# A minibinder for a helical face of a Pseudomonas short-chain dehydrogenase

A cysteine sits among the leucines and alanines of the helical face studied here, on a short-chain dehydrogenase from Pseudomonas. The binder is a three-helix protein of 66 residues. All structures are computed models, and all binding outcomes are predictions drawn from them, not measurements.

Target sequence: MTQQYIPITGIDCLIPCLFIDKTAPLDVLHANGTARLLAVTQLLESLSRAEFKSADDTDLQHISNAAAILLRDSCDLLGVMGWRLQA

Starting binder: MSEENKKAIEEFEEAAEEEGVDSDEILKIFADLIANLPPQMLAALNPFLVKYYEKYKEVNRLIKKQ

A model of the two together, with the target as the first chain:
Amino acid sequence: MTQQYIPITGIDCLIPCLFIDKTAPLDVLHANGTARLLAVTQLLESLSRAEFKSADDTDLQHISNAAAILLRDSCDLLGVMGWRLQA
Amino acid sequence: MSEENKKAIEEFEEAAEEEGVDSDEILKIFADLIANLPPQMLAALNPFLVKYYEKYKEVNRLIKKQ
């Protein structure tokens, strides 16, 4: 039995609560994945202009964690697209 | 640019070259991004960037098969 929804990759999550709709149109899945990648790119470009040297290690860790969440979600969206295309 | 960033760019470009996508715009975006990351951010993000590219190539291959 195949679920309509697939859980996104979670961190320290015993019960999943965020899901991707596997029946969403391919262009919607692609757009959402691309938007998250672009958000990471733009965030990091903005931080590069703000001279990272004034950021401490804790700030860089927080920024990295936020970007990793977006990238992980983007990877999951592309993975659903791949699965749809192989079916 | 740190040695870690150079190595990550080389690995990314090597994988893309094997797939014949050395002129792909997303390759350029990723290479530029990797080159500008502080080493601790690169360590946290590079695995996801590589994974994204692998899935992107897979999706593109499957779309062309359609």
């Amino acid at each position: 039995m195949t679920q309509q929804y697939i859980p996104i990759t979670g961190i320290d999550c015993l019960i999943p609560c965020l899901f991707i709709d596997k029946t969403a149109p391919l262009d919607v899945l692609h757009a959402n994945g691309t938007a998250r990648l672009l958000a990471v790119t733009q965030l990091l470009e903005s931080l590069s202009r703000a001279e990272f040297k004034s950021a401490d290690d804790t700030d860089l860790q927080h920024i990295s964690n936020a970007a990793a969440i977006l990238l992980r979600d983007s990877c999951d969206l592309l993975g659903v697209m791949g699965w749809r295309l192989q079916a | 640019m740190s040695e870690e960033n150079k190595k990550a760019i080389e690995e990314f470009e090597e994988a893309a070259e094997e797939e014949g996508v050395d002129s792909d715009e997303i390759l350029k975006i990723f290479a530029d991004l990797i080159a500008n990351l502080p080493p601790q951010m690169l360590a946290a993000l590079n695995p996801f960037l590589v994974k994204y590219y692998e899935k992107y190539k897979e999706v593109n291959r499957l779309i062309k098969k359609q």

The cysteine is target C75. The binder's helix 3 runs past it, reaching from target L60 to L85, while helix 2 and the following loop cover target L37, T41, L44 and F52. Each step alters the template, meaning the best design so far, and is compared with it.

## Helix 3 along the target face

In step 1, if Y52R were made, binding would probably be compromised. Binder Y52, midway along helix 3, rests against target L37, S74, C75 and L78. The variant cannot be placed reliably, so its contacts are unknown, but a charged side chain plausibly suits this largely nonpolar patch poorly. The template stays.

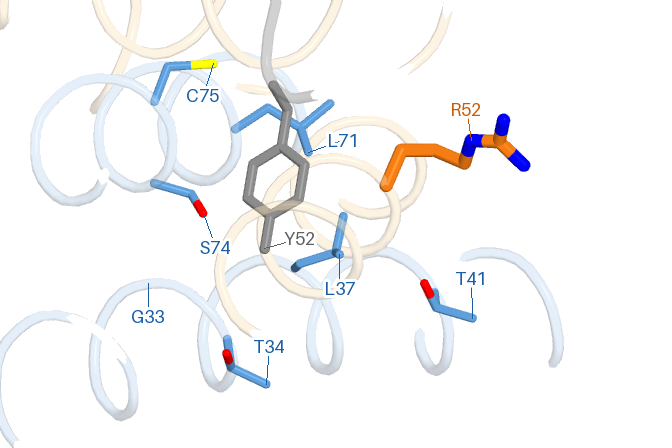
Y52R laid onto the template's pose near target L37, S74 and C75, with the old side chain gray, the new one orange and target residues blue. These views use one predicted model apiece and draw its polar contacts as dashes; some don't hold up in repeat predictions, and the text doesn't count them.

In step 2, Q40W is expected to weaken binding greatly. Binder Q40, at the start of helix 3, lies against target L60. Tryptophan leaves the binding mode uncertain, perhaps because its rigid ring is too bulky for this end of the interface. It is not adopted.

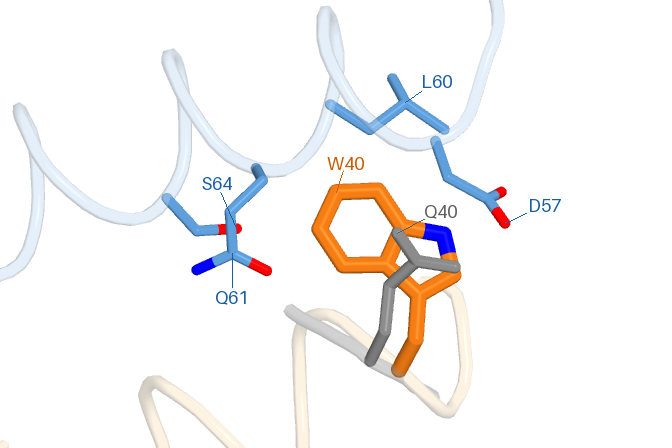
Q40W with target D57, L60, Q61 and S64.

Step 3, Y52V, has a predicted affinity about level with the template's. Valine keeps target L37 and C75, gives up S74 and L78, and meets L71. Further along the binder, Y56 picks up target L78, E58 forms a hydrogen bond to Q86, and I63 shifts from L85 to M81. A smaller nonpolar residue thus seems adequate, possibly helped by these adjustments. The template keeps Y52.

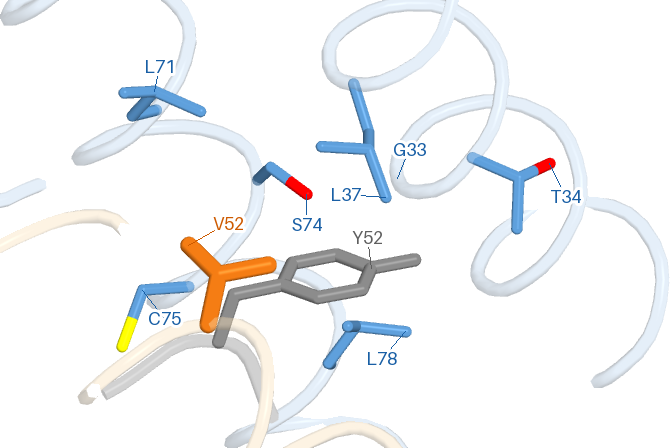
Y52V among target L37, L71, S74, C75 and L78.

In step 4, once F48Y is in the sequence, modeled affinity is essentially unchanged. Either ring at this helix 3 position lies against target A68, L71 and R72. The added hydroxyl finds no new partner, and F48 is retained.

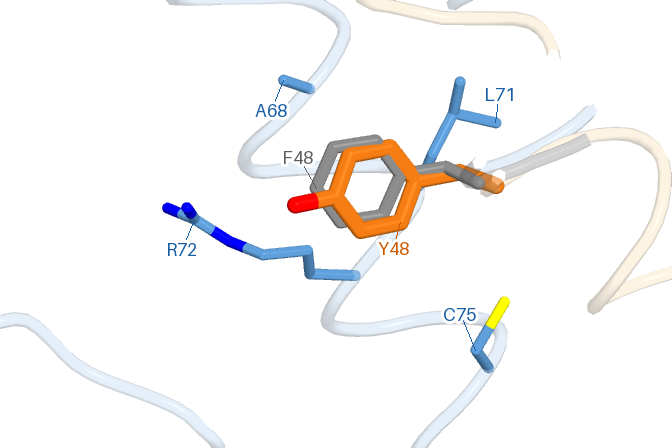
F48Y with target A68, L71, R72 and C75.

## Helix 2, the loop and helix 3

In step 5, introducing I29V+L37I+V59A lowers predicted affinity. In the template, I29 on helix 2 touches target T41, the loop's L37 touches target L44, and V59 on helix 3 meets target L78 and M81. Shortening two side chains and moving the branch of another could loosen the fit. No dependable complex emerges, the individual effects cannot be separated, and the set is dropped.

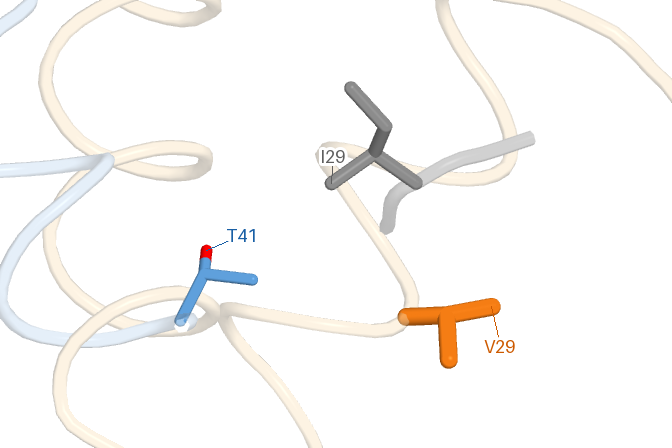
I29V laid onto the template's pose beside target T41.

In step 6, with I26R+Y52H+Y56I, binding would probably suffer. Binder I26 on helix 2 only grazes target L37, as Y56 on helix 3 does target L78. The set brings a charge near a leucine, reduces one aromatic residue and makes the contact around C75 more polar. Its placement is unresolved, no single change can be blamed, and none is kept.

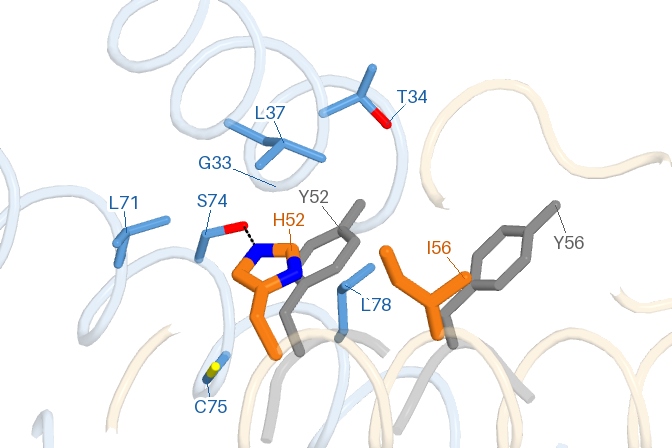
Y52H and Y56I with target L37, S74, C75 and L78.

In step 7, I29A+A31K+Y52H is expected to weaken binding. Alanine removes most of the side chain that meets target T41, and histidine again replaces the central tyrosine. A31, on helix 2, has no consistent target partner to lose. The variant yields no trustworthy arrangement to distinguish these effects, and the template stands.

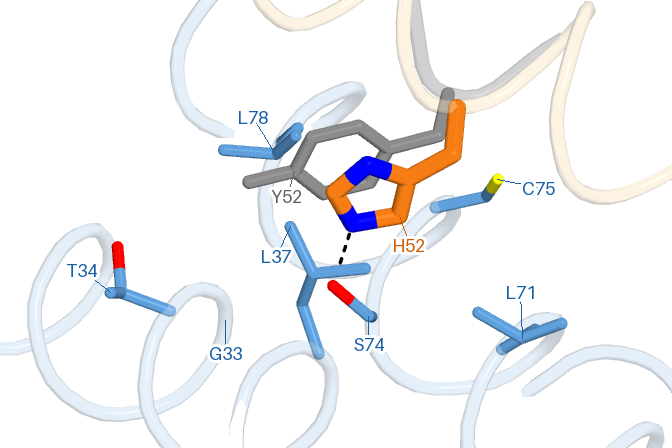
Y52H with target T34, L37, L71 and C75.

Step 8, L45W, has a predicted affinity below the template's. Binder L45 on helix 3 fits against target A67, A68 and L71. Small alanines let helices approach closely, so tryptophan may hold them apart, although the variant's geometry is too uncertain to confirm this. Leucine stays.

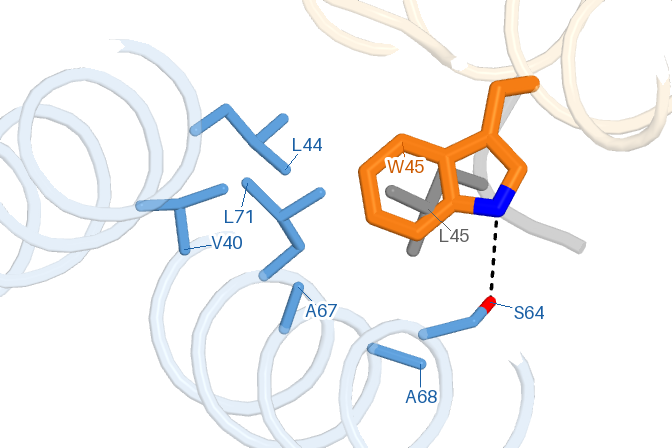
L45W with target A67, A68 and L71.

In step 9, once Y52H is present alone, modeled affinity is lower. The tyrosine's contacts with target L37, S74, C75 and L78 have no reliably modeled replacement. With valine tolerated and both arginine and histidine disfavored, nonpolar character appears to matter more here than a ring. This change, which is discarded, may also account for the losses in steps 6 and 7.

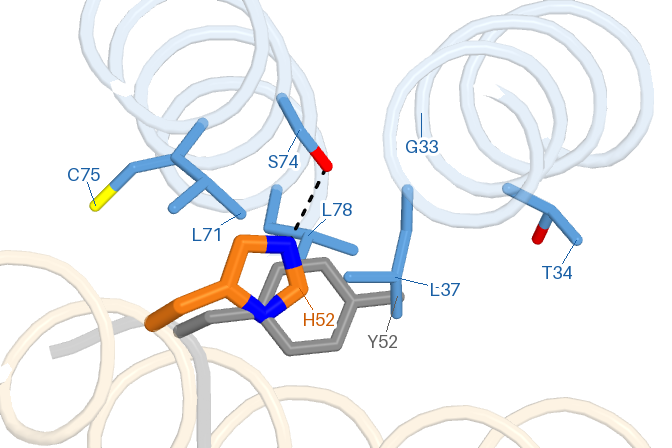
Y52H with target L37, S74, C75 and L78.

In step 10, introducing L37Y+Q40T+L62A sharply lowers predicted affinity. The set enlarges the loop residue facing target L44, shortens the one beside target L60, and trims L62, which meets target G82, L85 and Q86 near the end of helix 3. Both ends of that helix could lose their footing, but no convincing complex is available to apportion the loss. The template is unaltered.

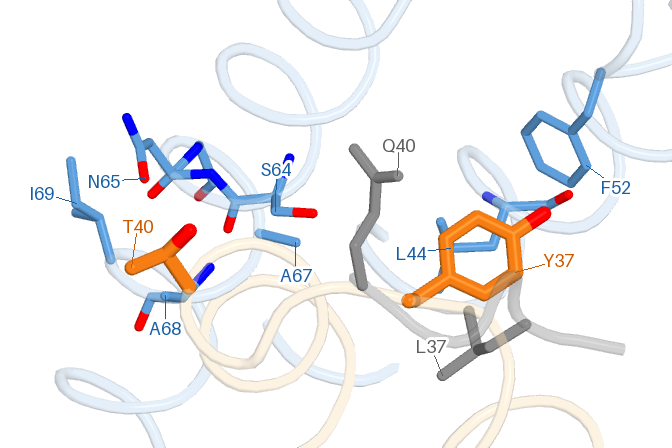
L37Y and Q40T laid onto the template's pose, with target L44, F52 and S64 among the residues drawn.

In step 11, if L37F were made, binding would probably be impaired. Phenylalanine is hydrophobic like the loop leucine it replaces, so the likelier problem is its shape against target L44. The variant's position remains undetermined. This inference also fits the sets containing isoleucine or tyrosine here, and binder L37 stays.

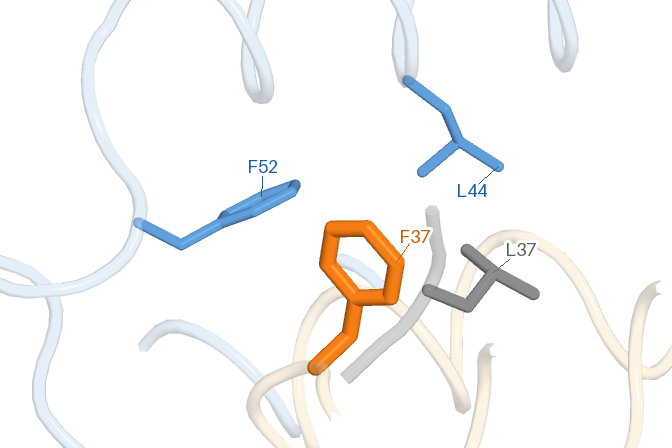
L37F laid onto the template's pose near target L44 and F52.

## The flanks and neighboring positions

In step 12, K55D is expected to leave binding about as it is. Binder K55 on helix 3 lies against target C75 and L78, whereas the shorter aspartate reaches only L78. Neither forms a salt bridge, which may explain why reversing the charge matters little. K55 remains.

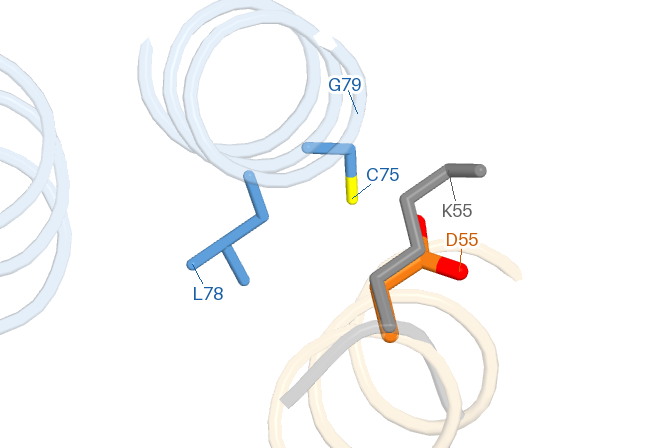
K55D with target C75, L78 and G79.

Step 13, I29R, has a predicted affinity above the template's. Arginine preserves the isoleucine's contact with target T41 and adds a salt bridge to E45. Its long stem and charged tip appear well matched to a spot where the nonpolar face meets an acid. Binder I26 also settles against target L37 and L38, and F30 against V40, while binder L37 loses target L44 and L49 loses L71. This variant becomes the template.

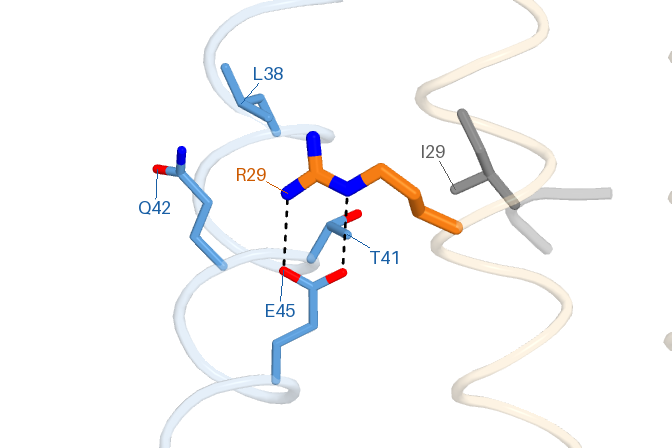
I29R with target L38, T41, Q42 and E45.

In step 14, once L33K+M41P+V59I is in the sequence, modeled affinity is much lower. In the current template, L33 on helix 2 covers target T41, L44 and E45. M41 on helix 3 meets target F52, L60 and I63, and V59 meets M81. Lysine could bury a charge, proline removes a long nonpolar side chain and may distort the helix, and isoleucine adds modest bulk. With no credible complex, these remain possibilities, and the set is rejected.

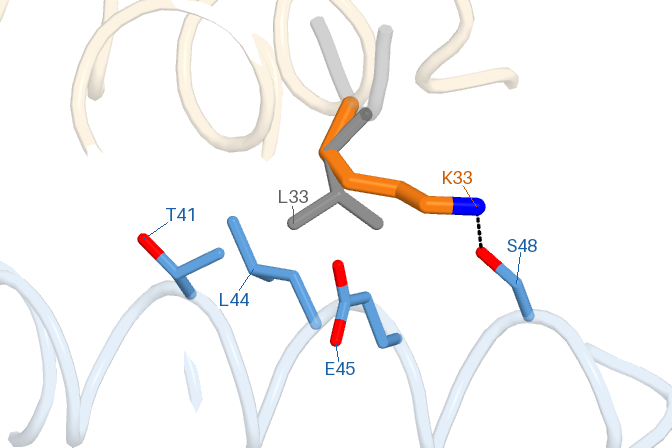
L33K with target T41, L44, E45 and S48.

In step 15, introducing L49F raises predicted affinity. Neither side chain at this helix 3 position contacts the target consistently, although binder L37 regains target L44. Direct contacts at position 49 do not explain the gain, which might come from packing within the binder. L49F joins I29R in the template.

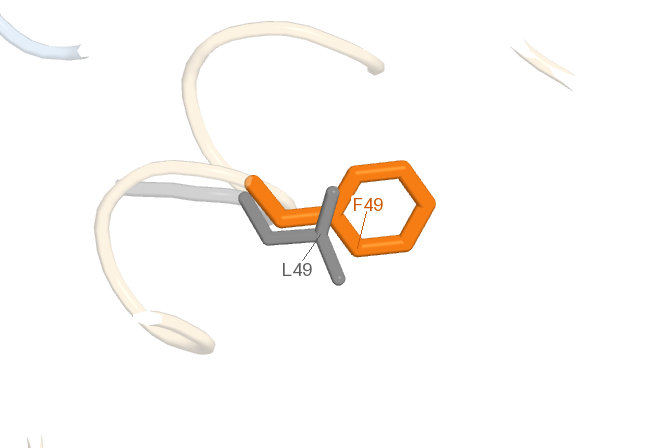
L49F, with no target residue close enough to be drawn.

In step 16, with E4D+I9V+K51E, binding would probably improve. On helix 3, E51 keeps the lysine's contact with target C75 and adds a salt bridge to R72. On helix 1, position 4 stays clear of the target, and V9 only brushes target L26 and L85, where I9 rested on L85. Binder K55 now lies near the like charge of R72, F30 loses target V40 and T41, and L45 loses L71. The salt bridge is a plausible source of the gain, but no variant isolates it. All three changes are kept.

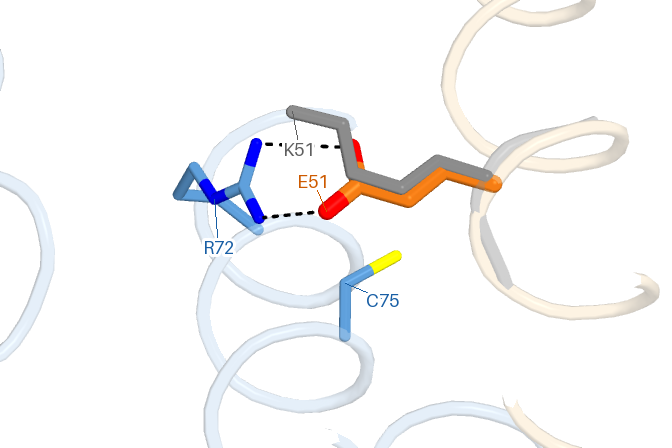
K51E with target R72 and C75.

## The resulting complex

The best design carries E4D+I9V+I29R+L49F+K51E. It is predicted to bind far better than the starting binder, and its interface is modeled with confidence.

Final binder: MSEDNKKAVEEFEEAAEEEGVDSDEILKRFADLIANLPPQMLAALNPFFVEYYEKYKEVNRLIKKQ

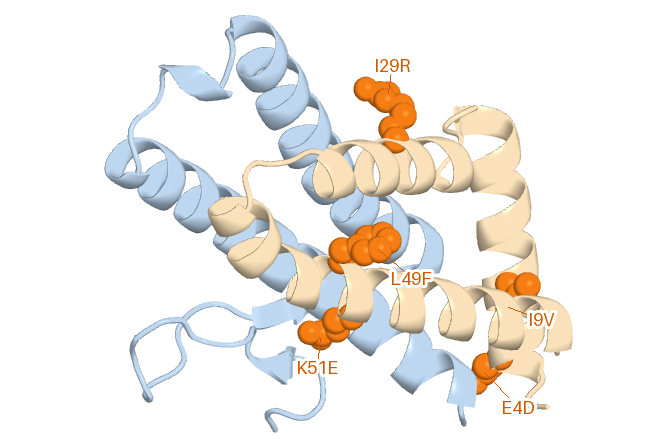
The whole final complex, with the target pale blue, the binder pale orange and the side chains that differ from the start as orange spheres.

## What the target wants from a binder

The predictions favor a closely fitted nonpolar center. Binder Y52 covers the patch around target C75, where valine also serves, and position 48 accepts phenylalanine or tyrosine against target A68, L71 and R72. Leucine suits position 45, opposite target A67 and A68, and position 37, opposite target L44 and F52. Binder F12, I26, F30, L33, M41, V59 and L62 extend the nonpolar contact, though none is tested alone. Phenylalanine is preferred to leucine at position 49, apparently indirectly.

At the margins, the models favor complementary charges: arginine at binder position 29 for target E45 and, on less direct evidence, glutamate at 51 for target R72. Position 55 tolerates either charge in the starting design. The predictions argue against arginine or histidine at 52, tryptophan at 40 or 45, and phenylalanine at 37.